# An antibody Fv against a Streptomyces copper ion binding protein

## The starting interface

The starting design is an antibody Fv that sits against a helical face of a copper ion binding protein from Streptomyces. All structures and binding outcomes described here come from computation, not measurement.

Target: MSTQTITTYAVSGMSCGHCKATLTKVIGELDGVTGVEVDLRAGQVSVSSSTEPDDALIAEVVDEAGYEVTGRA

Starting design: VH: QVQLVQSGAEVKKPGESLKISCKGSGYTFEDHNIGWVRQKPGKGLEWVGIIDIKKEKARYSPSFQGLVTFSADKSSSTAYLQWSSLQASDTAIYYCARGPDGKARHALAVWGQGTTVTVSS VL: QSVLTQPPSASGTPGQRVTISCSGGSSKKGLLFVNWYQQLPATAPKLLIYNADDQASGVSDRFSGSKSGTSASLAISGLQSVDEADYFCAALDFRLRGRLFGGGTKLTVL

Predicted complex (target, then binder):
């Protein structure tokens, strides 16, 4: 049984389905990431990972996608 | 129709300043970042950097940090690339570009025609 | 300065399928936000593929992208003489937190 860590980030600027598809794809490509869930209504992105996520890298990837991490939820 | 139109070719001497422009039309200018890309004669493409028009915040490639300045004027839908002191190695075509519609800002879908900058003694 | 690695040239005959590779310079980590651009002689670049495998608007489905491990590929099927151009990949570099282009591939249609 593998152990997963879920880290949830508050993300501003998400308003449509393209946000979900884009963030799921690019965050899912990061080392150690096993799942990505985007909640557009809550403005949150939950990252499932086998190792502690790199918050700075997540923030950079989200920024390059056109959105902004405002903190951990 | 979405367009980026750049200012005309420039011929300068080393040490001179220069400001070139990139005017956007057919869209809400501040809703998209503007990227700047350099291409030296016979060479490939190089990132110069990107400016967030709405936040007025520029990020420069390390090779250009301190050498160029980005700015924008929202009222005229124009972005600018500026040098305080040109060098012969700045001779190149400079492109501005913007992302596709939507939130995929990491790609450059709409390109200006380029501004040729020639710096020689 | 880090540069994504592309073969400097590629060639094919009309109707063939040609692939062009793109890989990270010094890192074995995956590439992020891989885009492909076509540059015809004396023109601005044109976006073909973004996000590794998504078609840009108005681009022929003869162009496709893929990513596997630490490399990405652009494929051109049904090669035509008008495809003769320079092709550049672009991606985000983890270490530099910046965008990079590949060195470019000159495609010749024989």
């Amino acid at each position: 049984m593998s152990t997963q860590t879920i880290t949830t980030y508050a993300v501003s600027g998400m308003s449509c389905g393209h946000c979900k598809a884009t963030l799921t794809k690019v965050i899912g490509e990061l080392d150690g990431v096993t799942g990505v869930e985007v909640d557009l209504r809550a403005g949150q992105v939950s990252v499932s990972s086998s190792t502690e996520p790199d918050d700075a890298l997540i923030a950079e990837v989200v920024d390059e996608a056109g959105y902004e991490v405002t903190g951990r939820a | 129709q979405v367009q980026l139109v750049q200012s005309g070719a420039e011929v300068k001497k080393p040490g001179e300043s220069l400001k070139i422009s990139c005017k956007g039309s057919g869209y809400t200018f501040e809703d998209h970042n503007i990227g700047w890309v350099r291409q030296k004669p016979g060479k490939g493409l190089e990132w110069v950097g990107i400016i967030d028009i709405k936040k007025e915040k520029a990020r420069y490639s390390p090779s250009f940090q301190g050498l160029v300045t980005f700015s924008a004027d929202k009222s005229s839908s124009t972005a600018y690339l500026q040098w305080s002191s040109l060098q012969a190695s700045d001779t190149a075509i400079y492109y501005c570009a913007r992302g596709p519609d939507g939130k995929a800002r990491h790609a450059l879908a709409v390109w200006g025609q380029g501004t040729t900058v020639t710096v020689s003694s | 300065q880090s540069v994504l690695t592309q073969p400097p040239s590629a060639s094919g005959t009309p109707g063939q399928r040609v692939t062009i590779s793109c890989s990270g310079g010094s890192s074995k980590k995956g590439l992020l936000f891989v885009n492909w651009y076509q540059q015809l002689p004396a023109t601005a670049p044109k976006l073909l593929i973004y996000n590794a495998d998504d078609q840009a608007s108005g681009v022929s489905d003869r162009f496709s992208g893929s990513k596997s491990g630490t490399s990405a590929s652009l494929a051109i099927s049904g090669l035509q003489s008008v495809d003769e151009a320079d092709y550049f990949c672009a991606a985000l570099d983890f270490r530099l937190r910046g965008r990079l282009f590949g060195g470019g591939t000159k495609l010749t249609v024989l």

Numbering is sequential along each chain, rather than by an antibody scheme. Binder residues carry VH or VL; unlabelled residues belong to the target.

VL Phe33 and VL Phe94 cover a hydrophobic patch that includes Val26, Leu30, Leu57 and Val61. Beside it, VH Arg59, VL Arg97 and VL Arg99 form salt bridges with an acidic stretch comprising Glu60, Asp63 and Glu64. CDR-H3 lies against Glu64 and Gly66, while CDR-L2 holds Lys25. Each trial mutates the best design so far, called the template, and is compared with it.

## The hydrophobic patch and its rim

Trial 1 combines VL p.Phe33Tyr and VL p.Leu92Pro. The phenylalanine packs against Val26, Val61, Glu64 and Ala65, and the leucine against Glu64. The pair is expected to reduce affinity, so the template stays. No reliable pose emerges. Proline may distort CDR-L3, but this trial cannot separate the two mutations.

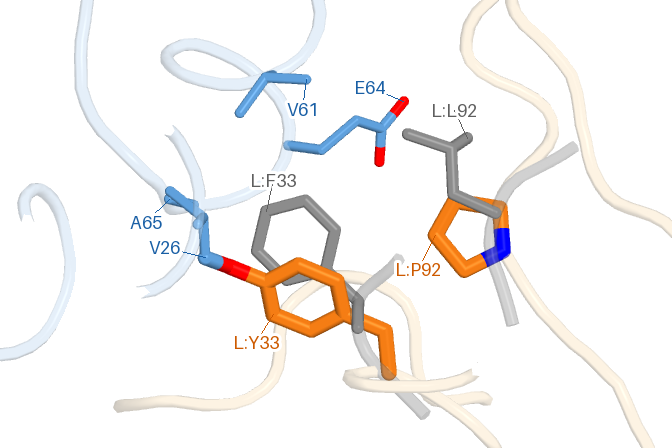
VL p.Phe33Tyr and VL p.Leu92Pro near Val26, Val61, Glu64 and Ala65, with old side chains gray, new ones orange and target residues blue. Only one of the repeated predictions is pictured each time, with dashes for its possible hydrogen bonds; the text counts only contacts that most of the models share.

Trial 2 makes VL p.Lys29Arg, at a residue that only grazes Asp31, and VL p.Phe33Asn, at the same ring on the patch. This too is expected to reduce affinity and is dropped. The complex cannot be modelled with confidence; a small polar amide is plausibly a poor cover for two valines.

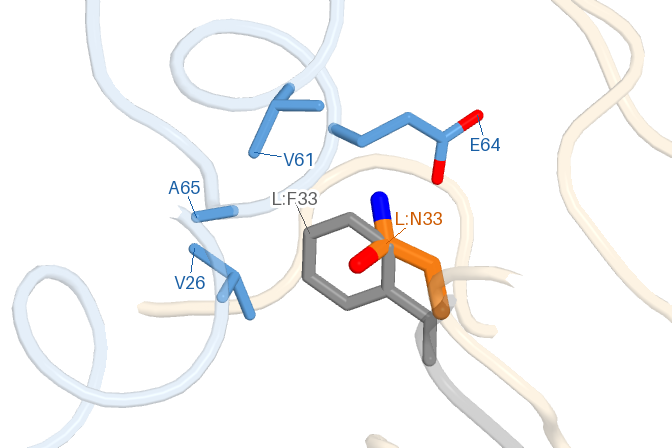
VL p.Phe33Asn with Val26, Val61, Glu64 and Ala65.

Trial 3 introduces VH p.Gly102Arg and VH p.Lys103Arg in CDR-H3. The glycine has no stable contact, and the lysine brushes Ala65 and Gly66. Together they are expected to enhance affinity, and both enter the template. VH Arg102 only skims Gly66, but VH Arg103 packs there, hydrogen-bonds to its backbone and forms a salt bridge with Asp63. VH Arg105 shifts from Gly66 onto Asp63 and Glu64, pairing with the latter. Salt bridges from VH Lys55 to Glu68 and VH Arg59 to Glu64 disappear. Added positive charge beside the acidic stretch probably outweighs those losses.

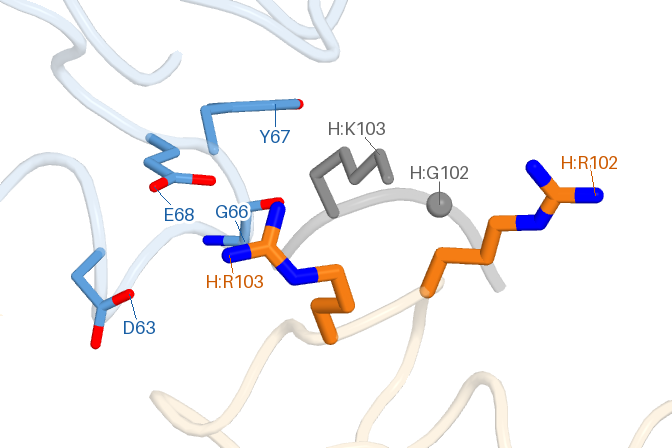
VH p.Gly102Arg and VH p.Lys103Arg near Asp63, Gly66, Tyr67 and Glu68, with the old binder laid onto the new pose.

Trial 4 joins VH p.Asn33Phe and VL p.Gln55His, both at positions without stable contacts, to VL p.Phe33Tyr over Val26, Val61, Glu64 and Ala65. The set is expected to enhance affinity and is carried forward. VL Tyr33 still packs on Val26, Val61 and Glu64, and adds a hydrogen bond to the Val61 backbone. The other two remain out of contact, and VH Arg103 loses its salt bridge and hydrogen bond. A ring that also offers a hydroxyl is the likeliest benefit, though it is not tested alone. In hindsight, proline looks the more suspect change in trial 1.

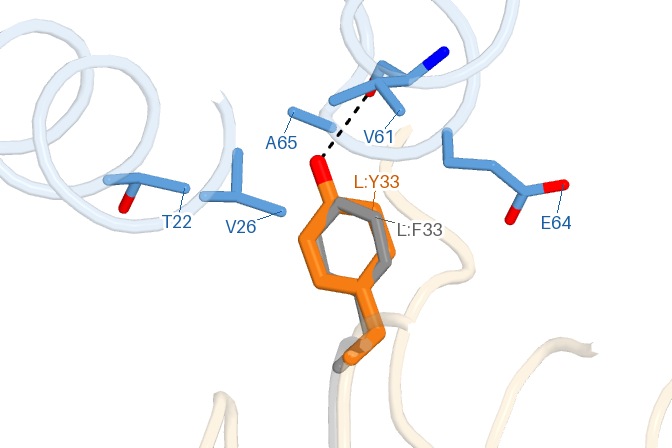
VL p.Phe33Tyr with Thr22, Val26, Val61, Glu64 and Ala65.

In trial 5, VL p.Tyr50Arg changes a framework residue that grazes His18, and VL p.Phe94Leu replaces a ring resting on Leu57. Affinity is expected to stay about the same, and the template is retained. VL Arg50 still only grazes His18, while VL Leu94 lightly touches Leu30 and Leu57. An aromatic ring appears dispensable at VL position 94.

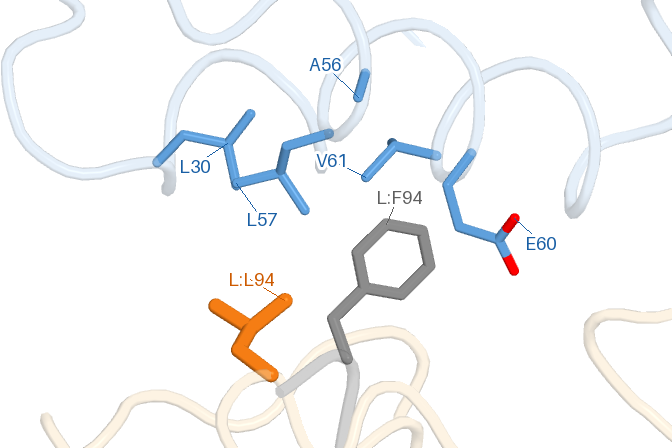
VL p.Phe94Leu with Leu30, Ala56, Leu57, Glu60 and Val61.

Trial 6 pairs VL p.Leu32Val with VL p.Phe94Ile; in the template, the old residues pack on Leu30 and Leu57, respectively. These mutations are expected to enhance affinity, and both are kept. VL Val32 now meets Val26, VL Ile94 covers both Leu30 and Leu57, and VL Lys29 settles against Asp31. The two branched side chains may fit the patch more closely, but neither can be credited alone.

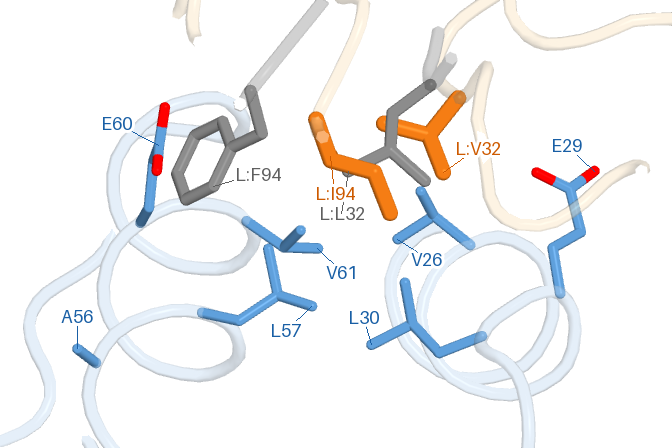
VL p.Leu32Val and VL p.Phe94Ile with Val26, Glu29, Leu30, Leu57 and Val61.

## Around Glu64 and Val61

Trial 7 tests VH p.Arg105His, VL p.Asn51Trp and VL p.Arg99Tyr. VH Arg105 packs and forms salt bridges with Asp63 and Glu64, and shares a backbone hydrogen bond with Glu64. VL Asn51 packs and hydrogen-bonds with Lys25, and VL Arg99 pairs with Glu64. The combination is expected to reduce affinity sharply and is discarded. VH His105 keeps packing and hydrogen bonds but no salt bridges, VL Trp51 turns to Thr22 and Ala65, and VL Tyr99 loses contact. Removing two positive charges from the acidic stretch is a likely cost.

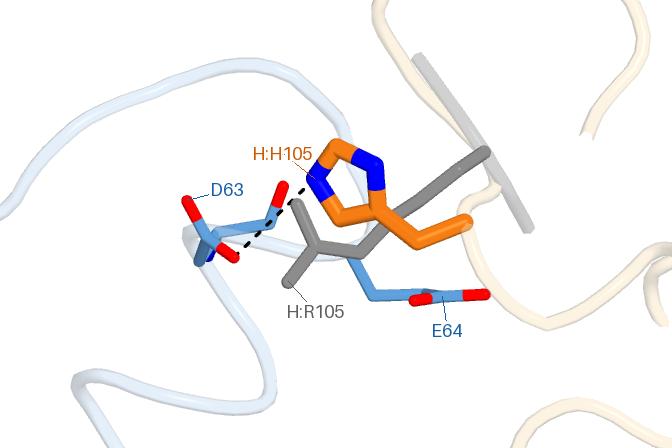
VH p.Arg105His with Asp63 and Glu64.

Trial 8 makes VH p.His106Ala and VL p.Arg95Lys. The histidine packs on Glu64 and shares a backbone hydrogen bond with it; the arginine has no stable contact. The change is expected to reduce affinity, leaving the template in place. VH Ala106 preserves both interactions, and VL Lys95 stays out of contact. Although VL Lys29 leaves Asp31, the contacts offer no clear explanation.

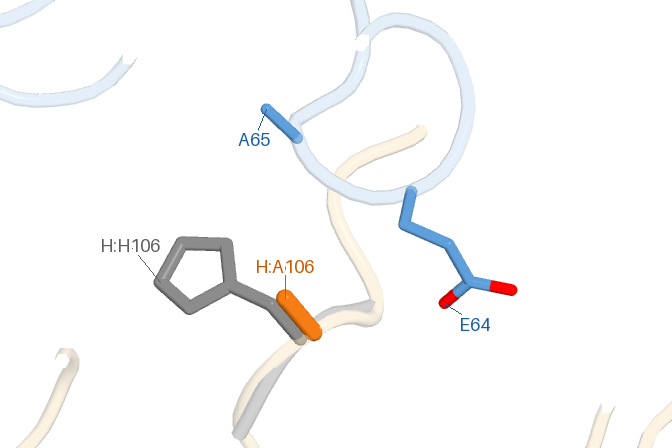
VH p.His106Ala with Glu64 and Ala65.

Trial 9 applies VL p.Tyr33Lys, at the ring covering Val26, Val61 and Glu64, and VL p.Asp54Thr, at a residue that forms a salt bridge with Lys25 in the template. They are expected to reduce affinity greatly, and neither is kept. VL Lys33 touches only Glu64, and VL Thr54 disengages. The pose shifts, pulling VH Arg105 off Glu64. New salt bridges from VH Lys55 to Glu68 and VH Arg59 to Asp63 apparently cannot offset the lost contacts.

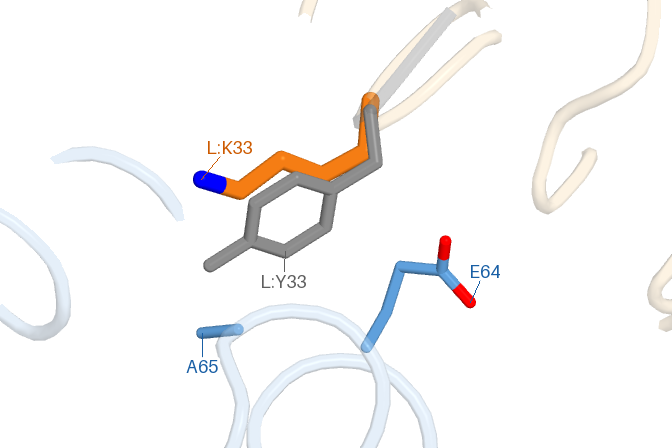
VL p.Tyr33Lys near Glu64 and Ala65, with the old binder laid onto the new pose.

Trial 10 brings together VH p.His106Tyr, VL p.Asn51Ser and VL p.Arg99Tyr. The histidine and arginine both engage Glu64, while the asparagine holds Lys25. This set is expected to reduce affinity steeply and is set aside. With no dependable pose, the cause is uncertain, though disturbing both sites at once may be too much.

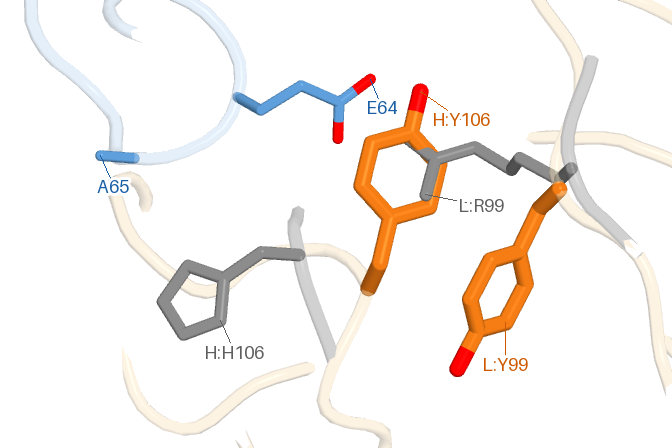
VH p.His106Tyr and VL p.Arg99Tyr near Glu64 and Ala65, with the variant laid onto the earlier design's pose.

In trial 11, VL p.Lys29Val replaces the residue against Asp31, and VL p.Tyr33Ser replaces the ring bonded to Val61. The template stays, because the pair is expected to reduce affinity markedly. VL Val29 makes no stable contact, VL Ser33 reaches only Glu64, and the binder shifts. Serine has a hydroxyl but seemingly lacks the reach and surface to cover the valines.

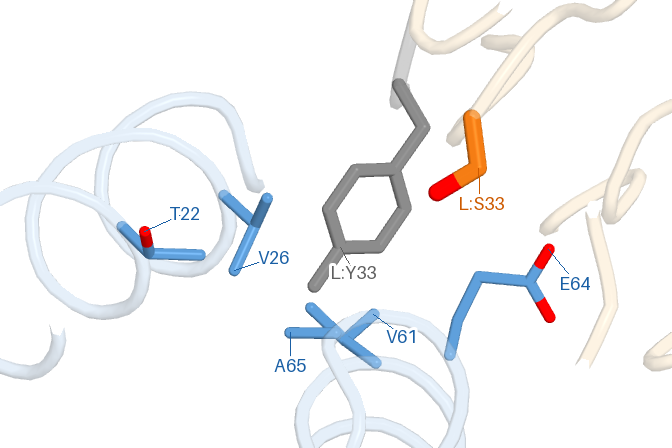
VL p.Tyr33Ser with Thr22, Val26, Val61, Glu64 and Ala65.

Trial 12 combines VH p.Arg59Val, VH p.Arg103Leu and VL p.Tyr33Lys. VH Arg59 has no stable contact in the template, VH Arg103 packs on Gly66, and the tyrosine spans Val26, Val61 and Glu64. The three are expected to reduce affinity severely and are dropped. No credible pose is found. Losing the ring is again a suspect, although two arginines go with it.

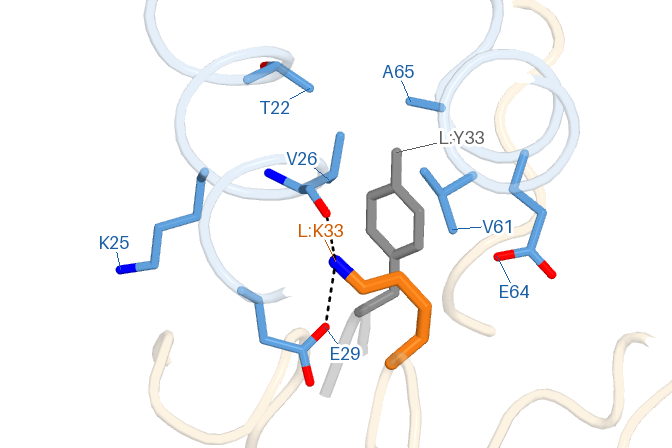
VL p.Tyr33Lys with Val26, Val61, Glu64, Ala65 and neighboring target residues.

Trial 13 makes VL p.Val32Phe, at a residue packed on Val26, and VL p.Arg99Lys, at a salt bridge to Glu64. Little change in affinity is expected, so the template stands. VL Phe32 covers Val26 and Leu30, while VL Lys99 loses contact. Extra packing may balance the missing salt bridge, or neither change may matter much.

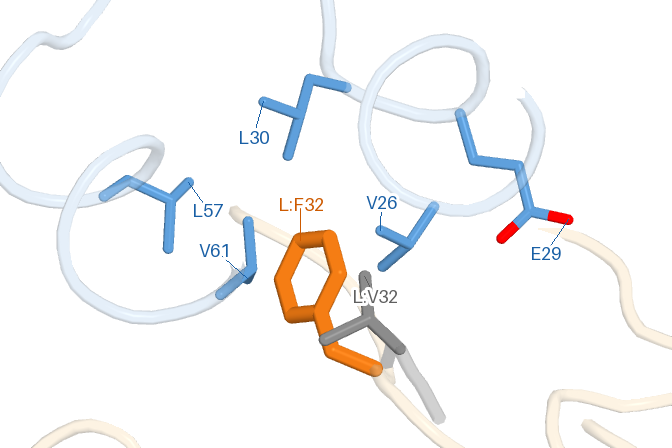
VL p.Val32Phe with Val26, Glu29, Leu30, Leu57 and Val61.

## The charged edges of the site

Trial 14 introduces VH p.Arg105Tyr, VH p.His106Tyr and VL p.Asp53Tyr. The arginine pairs with Asp63 and Glu64, the histidine lies on Glu64, and the aspartate pairs with Lys25. These tyrosines are expected to reduce affinity substantially and are not adopted. Both VH tyrosines keep backbone hydrogen bonds to Glu64, VH Tyr105 hydrogen-bonds to Asp63, and VL Tyr53 packs on Lys25. The old residues' salt bridges are gone, however, as is the hydrogen bond from VL Asn51. Packing seems a poor substitute for complementary charge here.

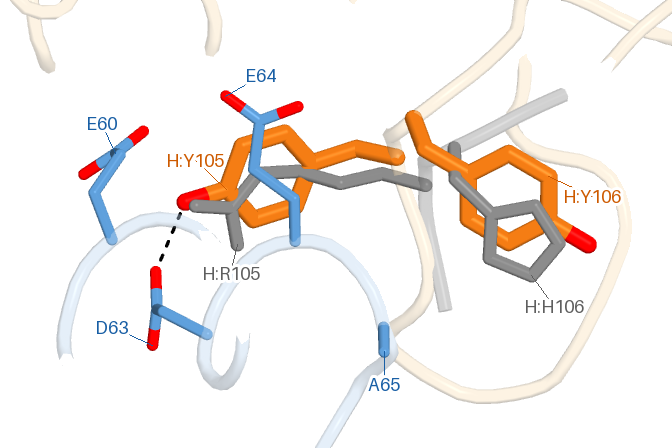
VH p.Arg105Tyr and VH p.His106Tyr with Glu60, Asp63, Glu64 and Ala65.

Trial 15 pairs VH p.Ala104Tyr, at a residue skimming Glu64, Ala65 and Gly66, with VL p.Lys29Asp, at the contact with Asp31. They are expected to reduce affinity heavily, and the template is unchanged. VH Tyr104 reaches Thr22, while VH Arg105 loses Glu64. VL Asp29 hydrogen-bonds to the Asp31 backbone but brings two negative charges together. Repulsion and a displaced CDR-H3 could both contribute.

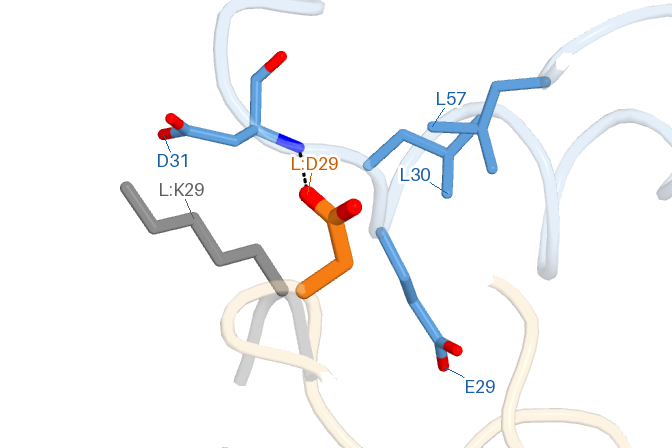
VL p.Lys29Asp with Glu29, Leu30, Asp31 and Leu57.

Trial 16 tests VH p.Arg103Ser, VH p.His106Asn and VL p.Asp54Trp, whose old residues engage Gly66, Glu64 and Lys25, respectively. The result is expected to reduce affinity and is not kept. VH Ser103 makes only glancing contacts, and VH Asn106 hydrogen-bonds to Glu64 without packing. VL Trp54 lies on Ala21 and Lys25, and VL Asn51 loses its hydrogen bond. The new packing probably does not repay the lost polar interactions at Lys25.

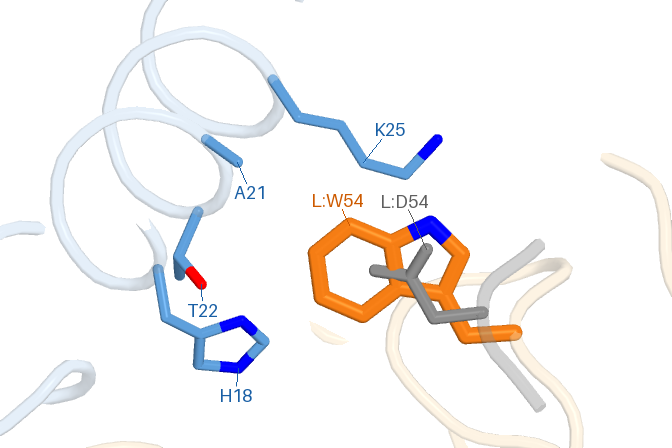
VL p.Asp54Trp with His18, Ala21, Thr22 and Lys25.

Trial 17 makes VH p.Arg105Pro and VL p.Arg99Lys. Both arginines form salt bridges with Glu64, and VH Arg105 also pairs with Asp63. The mutations are expected to reduce affinity sharply and are discarded. This time VL Lys99 keeps the salt bridge, but VH Pro105 merely packs on Glu64. The backbone hydrogen bonds from VH positions 105 and 106 vanish, and VL Asp54 releases Lys25. Proline, which lacks both a charge and a backbone NH, is the likelier cause.

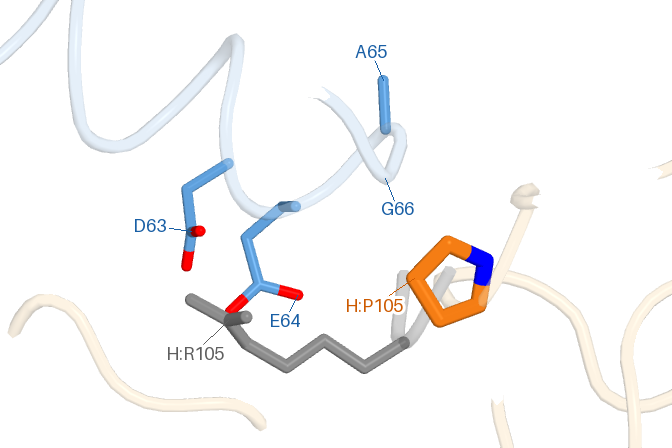
VH p.Arg105Pro with Asp63, Glu64, Ala65 and Gly66.

## The whole interface

The best design is the template from trial 6. It carries VH p.Asn33Phe, VH p.Gly102Arg, VH p.Lys103Arg, VL p.Leu32Val, VL p.Phe33Tyr, VL p.Gln55His and VL p.Phe94Ile. Together these are expected to enhance affinity greatly over the starting design, although the modelled interface is only moderately confident.

Final design: VH: QVQLVQSGAEVKKPGESLKISCKGSGYTFEDHFIGWVRQKPGKGLEWVGIIDIKKEKARYSPSFQGLVTFSADKSSSTAYLQWSSLQASDTAIYYCARGPDRRARHALAVWGQGTTVTVSS VL: QSVLTQPPSASGTPGQRVTISCSGGSSKKGLVYVNWYQQLPATAPKLLIYNADDHASGVSDRFSGSKSGTSASLAISGLQSVDEADYFCAALDIRLRGRLFGGGTKLTVL

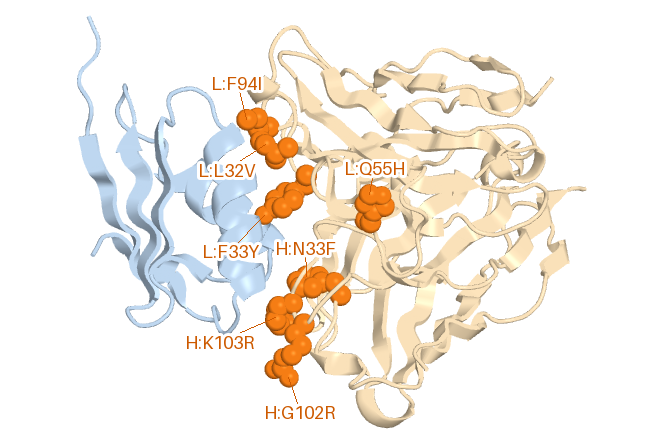
The final complex, with the target pale blue, the binder pale orange and side chains that differ from the start as orange spheres.

The predictions favor hydrophobic cover for Val26, Leu30, Leu57 and Val61. VL Tyr33 supplies a ring and a hydrogen bond to the Val61 backbone, flanked by VL Val32 and VL Ile94, where other hydrophobic side chains also seem tolerated. At Asp63 and Glu64, they favor positive charge, especially VH Arg105, supported by VL Arg99 and by VH Arg103 at nearby Gly66. VH Arg105 and VH His106 also hold Glu64 through their backbones. Lys25 is best met by VL Asp53, VL Asp54 and VL Asn51, and Asp31 by VL Lys29.

Since every trial changes several residues, the cautions are inferences. The predictions argue against nonaromatic polar residues at VL position 33, proline at VH position 105 or VL position 92, negative charge beside Asp31, and trading salt bridges for aromatic bulk at the charged edges.